Shaping a nanobody against the strands and helices of CbiX

This site on the bacterial cobalamin biosynthesis protein CbiX posed an awkward chemical problem. Its strands, loops and neighbouring helix mix charged and polar groups with scattered hydrophobic ones, so a binder has to cover the greasy patches while compensating for the water it strips from everything else.

Target sequence: MDSKKTIKEKIGLLIIDHGSRKREANHMLFEIVKLVRSIKPDLIIYGAHMELAVPTIEDGIKWCIKNGATHIIAHPYMLSPGRHAKEDIPRMINTIVSKKSNITYEVTDPLGVDTRIAELVLKRSGF

Starting nanobody (VHH) sequence: DVQLQASGGGSVQAGGSLRLSCVASQNLSDDWNLGWYRQVPGSQRERVALIRGDVLNYAGSVEGRFTISRDNAKNSIYLQMNNLKPEDSAVYYCRAQGPRGYWGQGTQVTVSS

The two are predicted to dock like this:
């Protein structure tokens, strides 16, 4: 007989980029975090880097849990579904969460194809 | 690769019940995040219920009405859906997320008022 525990759902959103040796690139992720938070002020949201910089994915997961998250939505902050988005990030999340009780998680698709991205391309290109 | 086979959908009157099943082609680790999602045409897939080890997570709209469970001996996960409402009508998909993620094919649930 399985002993099961229903958790009270509190969503933490963790956006994850590749990471960079360039501080300005790593900072840009947190500008996105600020924008998302301005749109949804009550959301537990943070950023993390796969490598080369802190916070790491593990740091980001710990931060979300410390701030009350019981369900972590990991979003690969990347344009396309390459190996990092489809394999590496999901594997890293799975490894880290296997050591944590009382939480669930999911990994979303990356940014991919969206009208809003197409509009941004036009804007950046002077249209 | 893991194949997932979902079944158990159908039509039911509001207030009724259905039980969805999803059979995996191989044993799934207890620490994988397993569950059910649903999608109404024109909308994004939304989470319904997840199970990981002993931890259960439900979307607020289904908590108290739906129960997720697993049977490791049969490589299966289940969704018991009680007190169904018309807004529960959707295509339901099972998912297994370990180091990689896998989707089953959908099974239609239709709830008539």
């Amino acid at each position: 007989m399985d002993s099961k525990k229903t958790i009270k759902e509190k969503i933490g959103l963790l956006i994850i980029d590749h990471g960079s040796r360039k501080r300005e690139a790593n900072h840009m992720l947190f500008e996105i975090v600020k924008l998302v938070r301005s749109i949804k002020p009550d959301l537990i949201i943070y950023g993390a880097h796969m490598e080369l910089a802190v916070p790491t994915i593990e740091d980001g997961i710990k931060w979300c849990i410390k701030n009350g998250a019981t369900h972590i939505i990991a979003h690969p902050y990347m344009l396309s579904p390459g190996r990092h988005a489809k394999e590496d990030i999901p594997r890293m999340i799975n490894t880290i969460v296997s050591k944590k009780s009382n939480i669930t998680y999911e990994v979303t698709d990356p940014l991919g194809v969206d009208t809003r991205i197409a509009e941004l391309v036009l804007k950046r290109s002077g249209f | 690769d893991v194949q997932l086979q979902a079944s158990g959908g159908g039509s039911v009157q509001a207030g009724g019940s259905l039980r969805l099943s999803c059979v995996a082609s191989q044993n799934l680790s207890d620490d994988w995040n397993l569950g059910w999602y649903r999608q109404v045409p024109g909308s994004q897939r939304e989470r319904v219920a997840l199970i990981r080890g002993d931890v259960l997570n439900y979307a607020g709209s289904v908590e108290g009405r739906f129960t997720i469970s697993r049977d490791n001996a049969k490589n299966s996960i289940y969704l018991q859906m009680n007190n169904l409402k018309p807004e529960d009508s959707a295509v339901y998909y099972c998912r297994a997320q370990g180091p990689r993620g896998y989707w089953g094919q959908g099974t239609q649930v239709t709830v008539s008022s």

All structures and binding effects here came from computational prediction, not laboratory measurement. Numbering is sequential along each chain and follows no antibody scheme. Substituted residues always belong to the binder, and the partners they touched belong to the target.

1. The first round paired p.Asp31Asn with p.Asn33Trp in CDR1. Asp31 had rested against target Ser98, while Asn33 lay against Tyr105 and hydrogen-bonded to its backbone. Scoring the pair suggested much poorer predicted binding, and the starting design remained the running best. No reliable complex emerged. Tryptophan may have been too bulky so near the target backbone, but neither substitution was tested alone.

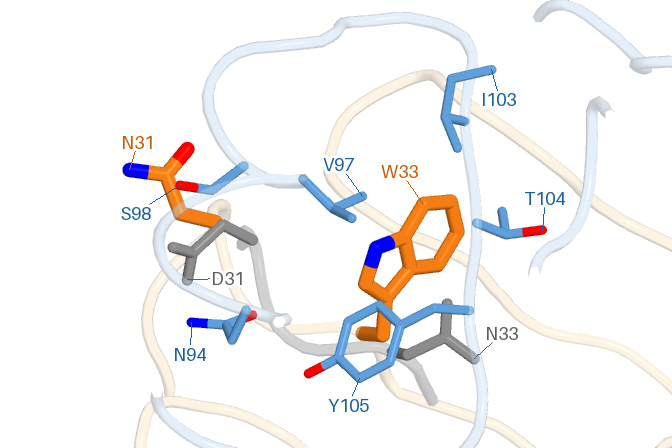
Substitutions p.Asn33Trp and p.Asp31Asn near target Ser98 and Tyr105, with old side chains gray, new ones orange and target residues blue. Each close-up shows one of several predicted models, with close polar atoms joined by dashes; some don't hold up in repeat predictions, and the text doesn't count them.

2. Next came p.Arg52Val, p.Val55Ser and p.Gly98Phe. Arg52 had touched target Val97 and Tyr105 and hydrogen-bonded to the Lys100 and Ile103 backbones. Val55 contacted Ile7, Asn102 and Thr104, and Gly98 grazed Pro90, Asn94 and Tyr105. It seemed that the trio left predicted affinity far lower, and it was dropped. The binder could not be placed with confidence, possibly through lost hydrogen bonds, lost packing or crowding at position 98.

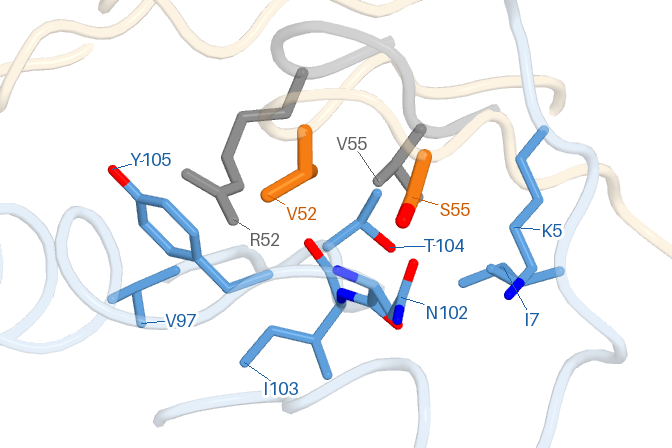
Substitutions p.Arg52Val and p.Val55Ser, overlaid on the earlier pose, near target Ile7, Val97 and Ile103.

3. In CDR3, p.Pro99Ser replaced a proline that sat against target Arg91 and Asn94. The substitution likely disfavored complex formation in the model and was not kept. Serine only brushed those residues, and binder Tyr37 lost its hydrogen bond to target Glu106, although binder Arg47 gained one to His71. The proline ring probably supplied both packing surface and loop stiffness.

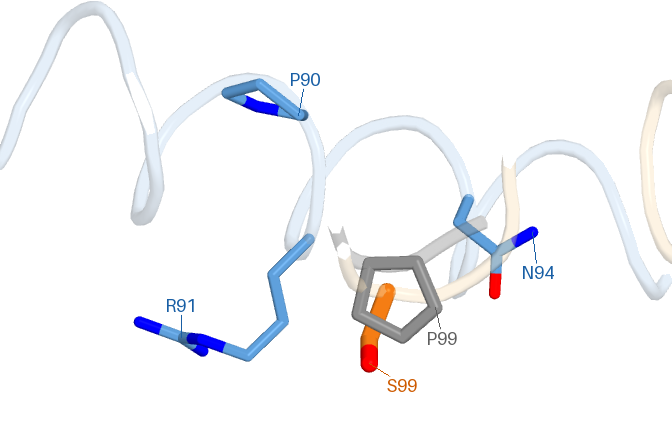
Substitution p.Pro99Ser beside target Pro90, Arg91 and Asn94.

4. This round combined p.Ile51Phe, p.Asp54Tyr and p.Asn57Asp in CDR2. Ile51 had scarcely reached target Lys4. Asp54 touched Ser3, salt-bridged Lys4 and paired backbones with Lys5, while Asn57 met Ile7 and Thr104. For the modelled complex, this was a strongly affinity-reducing change, and it was discarded. With no dependable pose, the contacts could not identify a cause.

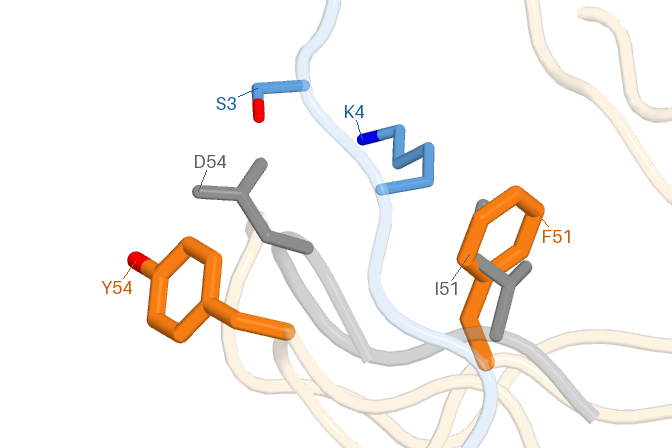
Substitutions p.Asp54Tyr and p.Ile51Phe, overlaid on the earlier pose, near target Ser3 and Lys4.

5. Alone, p.Asp31Tyr replaced the aspartate lying against target Ser98. Against the running best, the predicted binding advantage went to the variant, which was carried forward. Tyr31 found no stable partner, but binder Trp32 now settled against target Pro90, Arg91 and Asn94, while some CDR2 contacts lapsed. The benefit may have been indirect, through a repositioned CDR1.

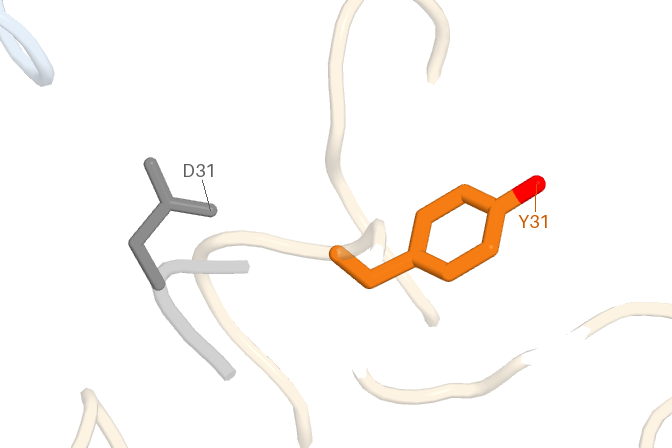
Substitution p.Asp31Tyr, with the old binder overlaid on the new pose and no target residue close enough to draw.

6. The substitution p.Arg100Thr removed an arginine that lay against target Glu87 and formed a salt bridge with it. Scoring suggested much poorer predicted binding, so arginine stayed. Threonine hardly reached Glu87, and binder Trp32 lost target Pro90. A short, neutral side chain presumably could not replace arginine's reach and charge.

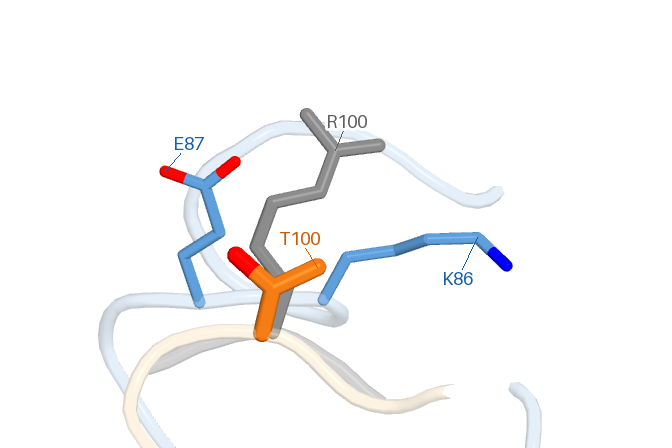
Substitution p.Arg100Thr near target Lys86 and Glu87.

7. Here p.Trp32Gln, p.Asn33Phe and p.Val55Asn came together. Trp32 had covered target Pro90, Arg91 and Asn94, Asn33 held the Tyr105 backbone, and Val55 touched Asn102 and Thr104. The set appeared to leave computed affinity far lower and was dropped. No trustworthy pose resulted. As in round 1, an aromatic residue at 33 was a plausible but unproven cause.

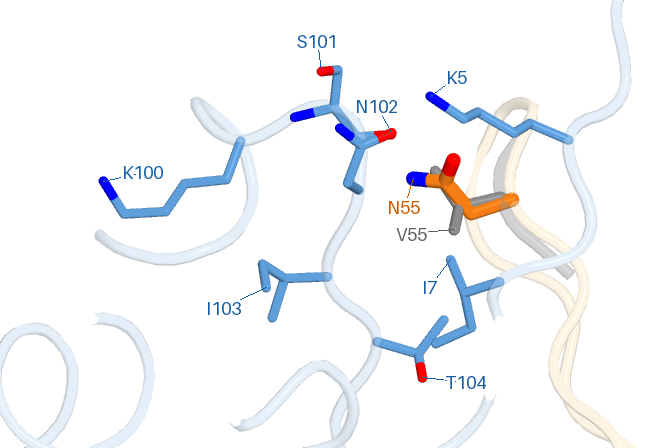
Substitution p.Val55Asn, overlaid on the earlier pose, near target Ile7, Asn102 and Thr104.

8. The next set was p.Val55Gln, p.Tyr58Glu and p.Pro99Lys. Val55 had met target Asn102 and Thr104, Tyr58 leaned on Thr6, and Pro99 by now only skimmed Lys86 and Glu87. The combination was predicted to disfavor complex formation heavily and was rejected. Its placement was uncertain. Exchanging packing surfaces for flexible, strongly hydrated side chains may have contributed.

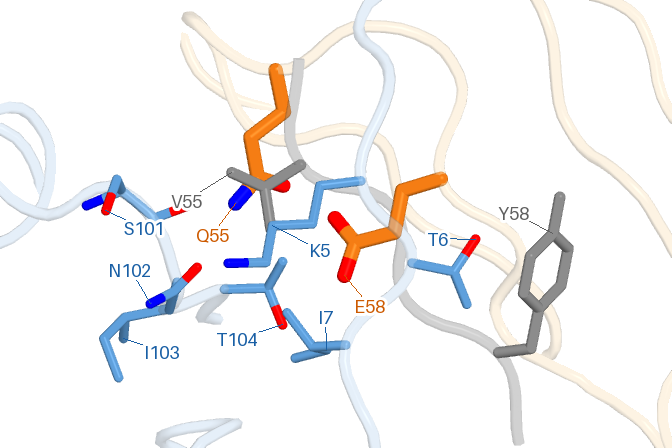
Substitutions p.Val55Gln and p.Tyr58Glu, overlaid on the earlier pose, near target Thr6, Asn102 and Thr104.

9. This round applied p.Arg52Val, p.Val55Leu and p.Pro99Ile. Arg52 had bonded to the target backbone at Lys100 and Ile103, Val55 touched Asn102 and Thr104, and Pro99 grazed Lys86 and Glu87. For the binder in complex, the change was predicted to reduce affinity, and it was not kept. Val52 touched target Thr104 and Tyr105, Leu55 added Ile103, and Ile99 remained peripheral. Losing arginine's hydrogen bonds, which a valine side chain cannot make, was the likeliest cost.

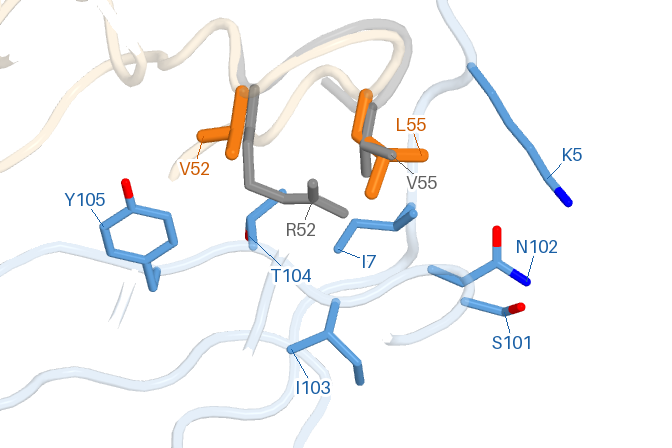
Substitutions p.Val55Leu and p.Arg52Val near target Asn102, Ile103, Thr104 and Tyr105.

10. The pair p.Asn33Thr and p.Leu50Phe altered the asparagine bonded to the target's Tyr105 backbone and a leucine that only skirted His71, Tyr105 and Glu106. Versus the running best, the variant had the advantage in predicted binding, and both substitutions were carried forward. Thr33 kept the hydrogen bond and added target Thr104, while Phe50 lay against His71 and Thr104. Binder Tyr31 reached target Ser98 as binder Trp32 left the helix. Fuller packing around Thr104 plausibly explained the gain.

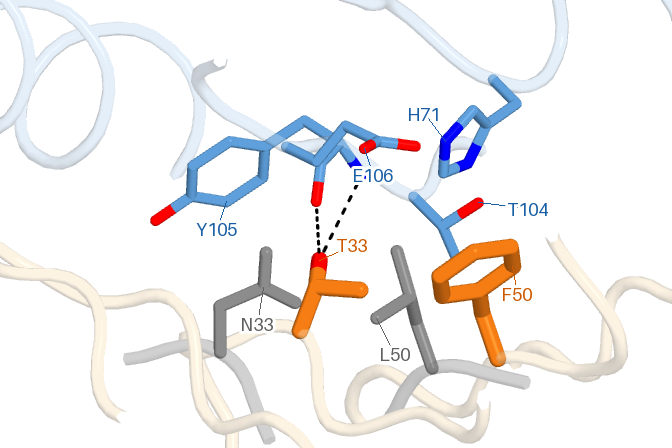
Substitutions p.Asn33Thr and p.Leu50Phe near target His71, Thr104 and Tyr105.

11. With p.Leu56Tyr, the residue replaced had touched target Lys4 and paired backbones with Lys5 and Ile7. Scoring suggested essentially unchanged predicted binding, so the running best stood. Tyr56 only brushed Ile7, and binder Asp54 lost its salt bridge to target Lys4. New contacts, including a hydrogen bond from binder Asn57 to target Thr70, may have compensated.

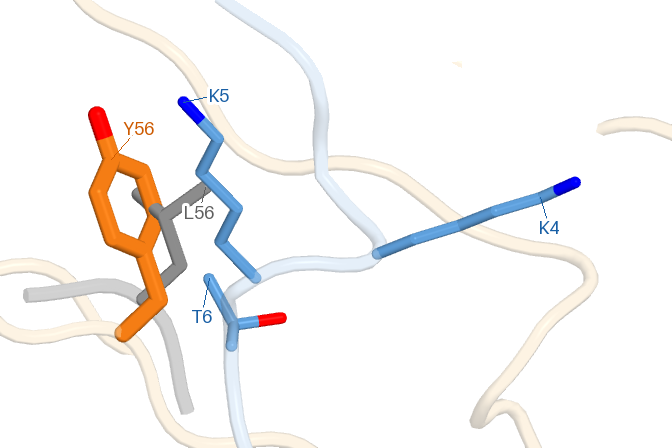
Substitution p.Leu56Tyr beside target Lys4, Lys5 and Thr6.

12. Then p.Leu56Tyr returned with p.Val55Leu and p.Asn57Val. Val55 had touched target Ile7 and Asn102, and Leu56 paired with Lys5 and Ile7. Asn57 met Ile7 and Glu9 and hydrogen-bonded to Thr104 and the Thr70 backbone. It seemed that the trio left predicted affinity higher, and it became the running best. Leu55 spread across target Lys5, Ile7 and Asn102 through Thr104. Tyr56 kept the backbone pairing and touched Lys4 and Thr6, and Val57 covered Ile7, Glu9 and Thr104. Hydrophobic cover around Ile7 and Thr104 probably outweighed the lost polar bonds, though no single substitution could be credited.

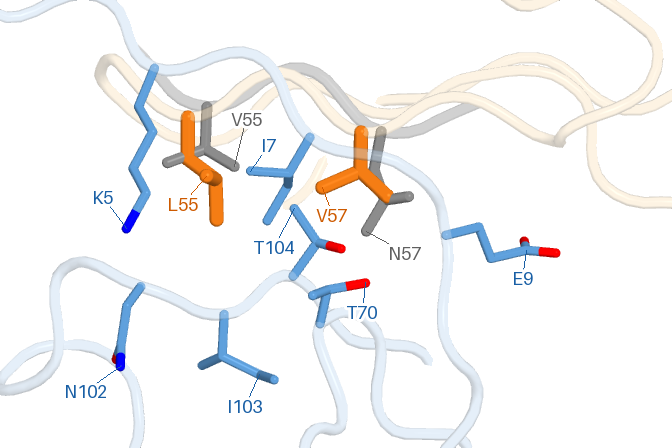
Substitutions p.Val55Leu and p.Asn57Val near target Ile7, Glu9, Ile103 and Thr104.

13. The substitutions p.Tyr31Ser, p.Phe50Ser and p.Gln97Ala each shortened a side chain. Tyr31 had touched target Ser98, Phe50 covered His71 and Thr104, and Gln97 ran along Tyr105 to Val107, bonding to the Val107 backbone. By prediction, they likely disfavored complex formation strongly, and they were dropped. Ser31 made only glancing contacts, Ser50 kept just Thr104, and Ala97 engaged just Tyr105. The combined loss of packing was the probable reason.

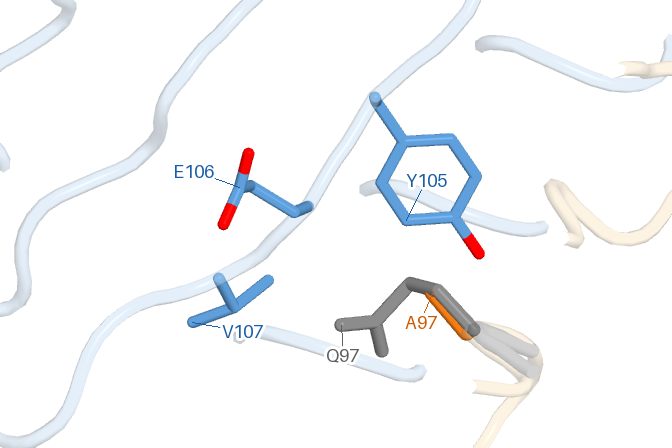
Substitution p.Gln97Ala beside target Tyr105, Glu106 and Val107.

14. Another round joined p.Tyr31Phe, p.Phe50His and p.Pro99Met. Tyr31 had met target Ser98, Phe50 touched His71 and Thr104, and Pro99 now rested on Asn94. In the modelled complex this was a sharply affinity-reducing change, and it was discarded. Phe31 had no lasting partner, His50 kept phenylalanine's, and Met99 reached target Glu87. Binder Trp32 returned to the helix while binder Thr33 lost its packing, hinting at an unfavorable loop shift.

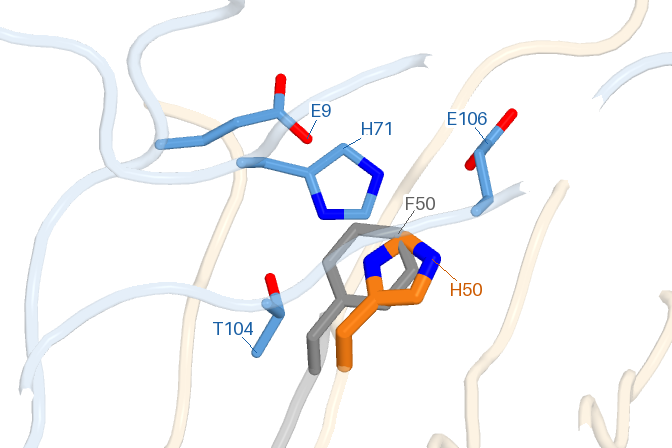
Substitution p.Phe50His near target His71, Thr104 and Glu106.

15. On its own, p.Phe50Leu restored the starting residue where phenylalanine had covered target His71 and Thr104. In predicted binding, the advantage went to the running best, so Phe50 stayed. Leucine reached the same partners, but binder Val57 lost target Thr104, and binder Tyr58 lost its backbone pairing with Ile7. The larger ring may have helped seat the rest of CDR2.

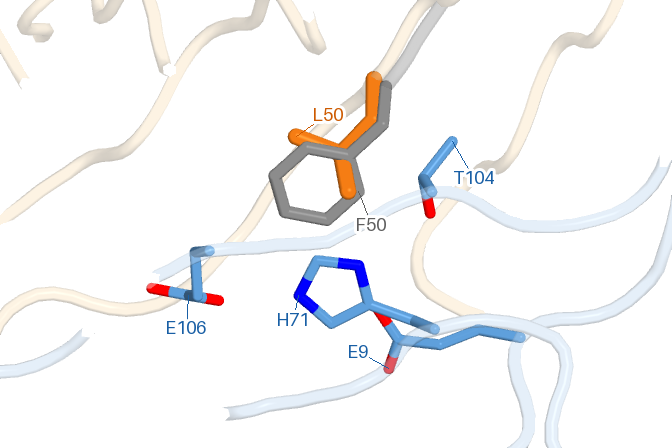
Substitution p.Phe50Leu near target Glu9, His71 and Thr104.

16. With p.Gly98Lys, a side chain was added where glycine's backbone had hydrogen-bonded to target Tyr105. Scoring suggested much poorer predicted binding, and glycine was retained. Lys98 made no consistent contact, and binder Thr33 lost its hold on target Thr104 and Tyr105. The close approach probably left little room for a long side chain.

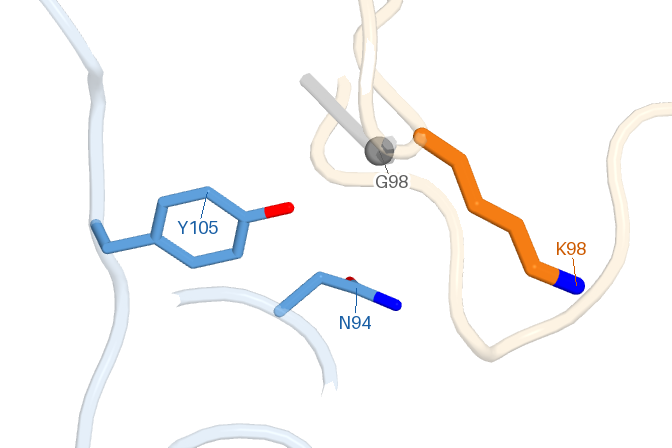
Substitution p.Gly98Lys near target Asn94 and Tyr105.

17. The substitution p.Tyr56Asp replaced a tyrosine that touched target Lys4 and Thr6 and paired backbones with Lys5 and Ile7. It appeared to leave predicted affinity about where it was, and Tyr56 stayed. Asp56 preserved the pairing and formed a salt bridge with Lys4. Together with round 11, this implied that side-chain identity mattered little here.

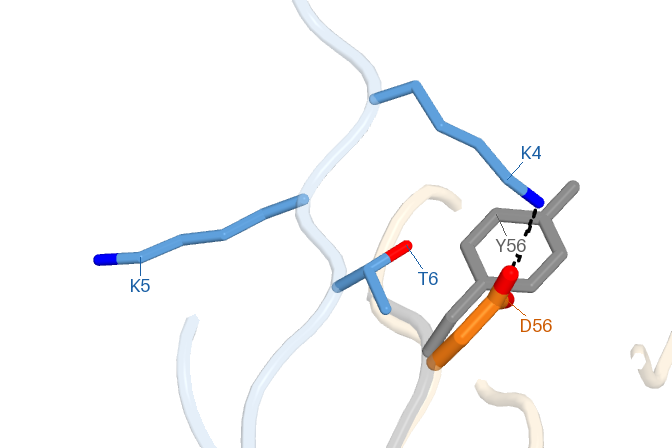
Substitution p.Tyr56Asp beside target Lys4, Lys5 and Thr6.

The overall best was the round 12 design, carrying p.Asp31Tyr, p.Asn33Thr, p.Leu50Phe, p.Val55Leu, p.Leu56Tyr and p.Asn57Val. Its predicted binding was far better than the starting design's, and its interface was modelled with confidence.

Final sequence: DVQLQASGGGSVQAGGSLRLSCVASQNLSDYWTLGWYRQVPGSQRERVAFIRGDLYVYAGSVEGRFTISRDNAKNSIYLQMNNLKPEDSAVYYCRAQGPRGYWGQGTQVTVSS

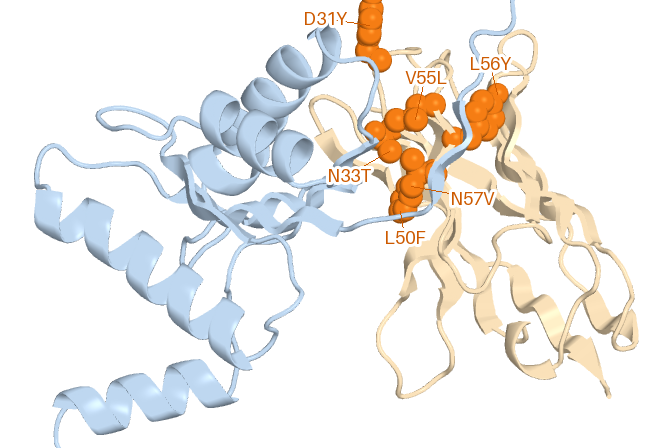
The whole final complex, with the target pale blue, the binder pale orange and side chains that differ from the start as orange spheres.

The predictions favored a binder whose residues 54, 56 and 58 paired backbones with target Lys5, Ile7 and Glu9, with latitude in the side chain at 56. They favored nonpolar cover around target Ile7, His71 and Thr104, supplied by binder Phe50, Leu55 and Val57, of which only Phe50 was tested in isolation. Binder Thr33, Arg52 and Gln97 offered hydrogen bonds to the target backbone, while binder Arg47 and Arg95 matched the charges of target Glu9 and Glu106.

Single substitutions also supported binder Tyr31, Gly98, Pro99 and Arg100, although Arg100 was not among the final contacts. The predictions argued against lysine at 98, serine at 99 and threonine at 100. Less certainly, because those changes came in groups, they argued against aromatic bulk at 33, a short hydrophobic residue at 52 and polar side chains at 50 or 55.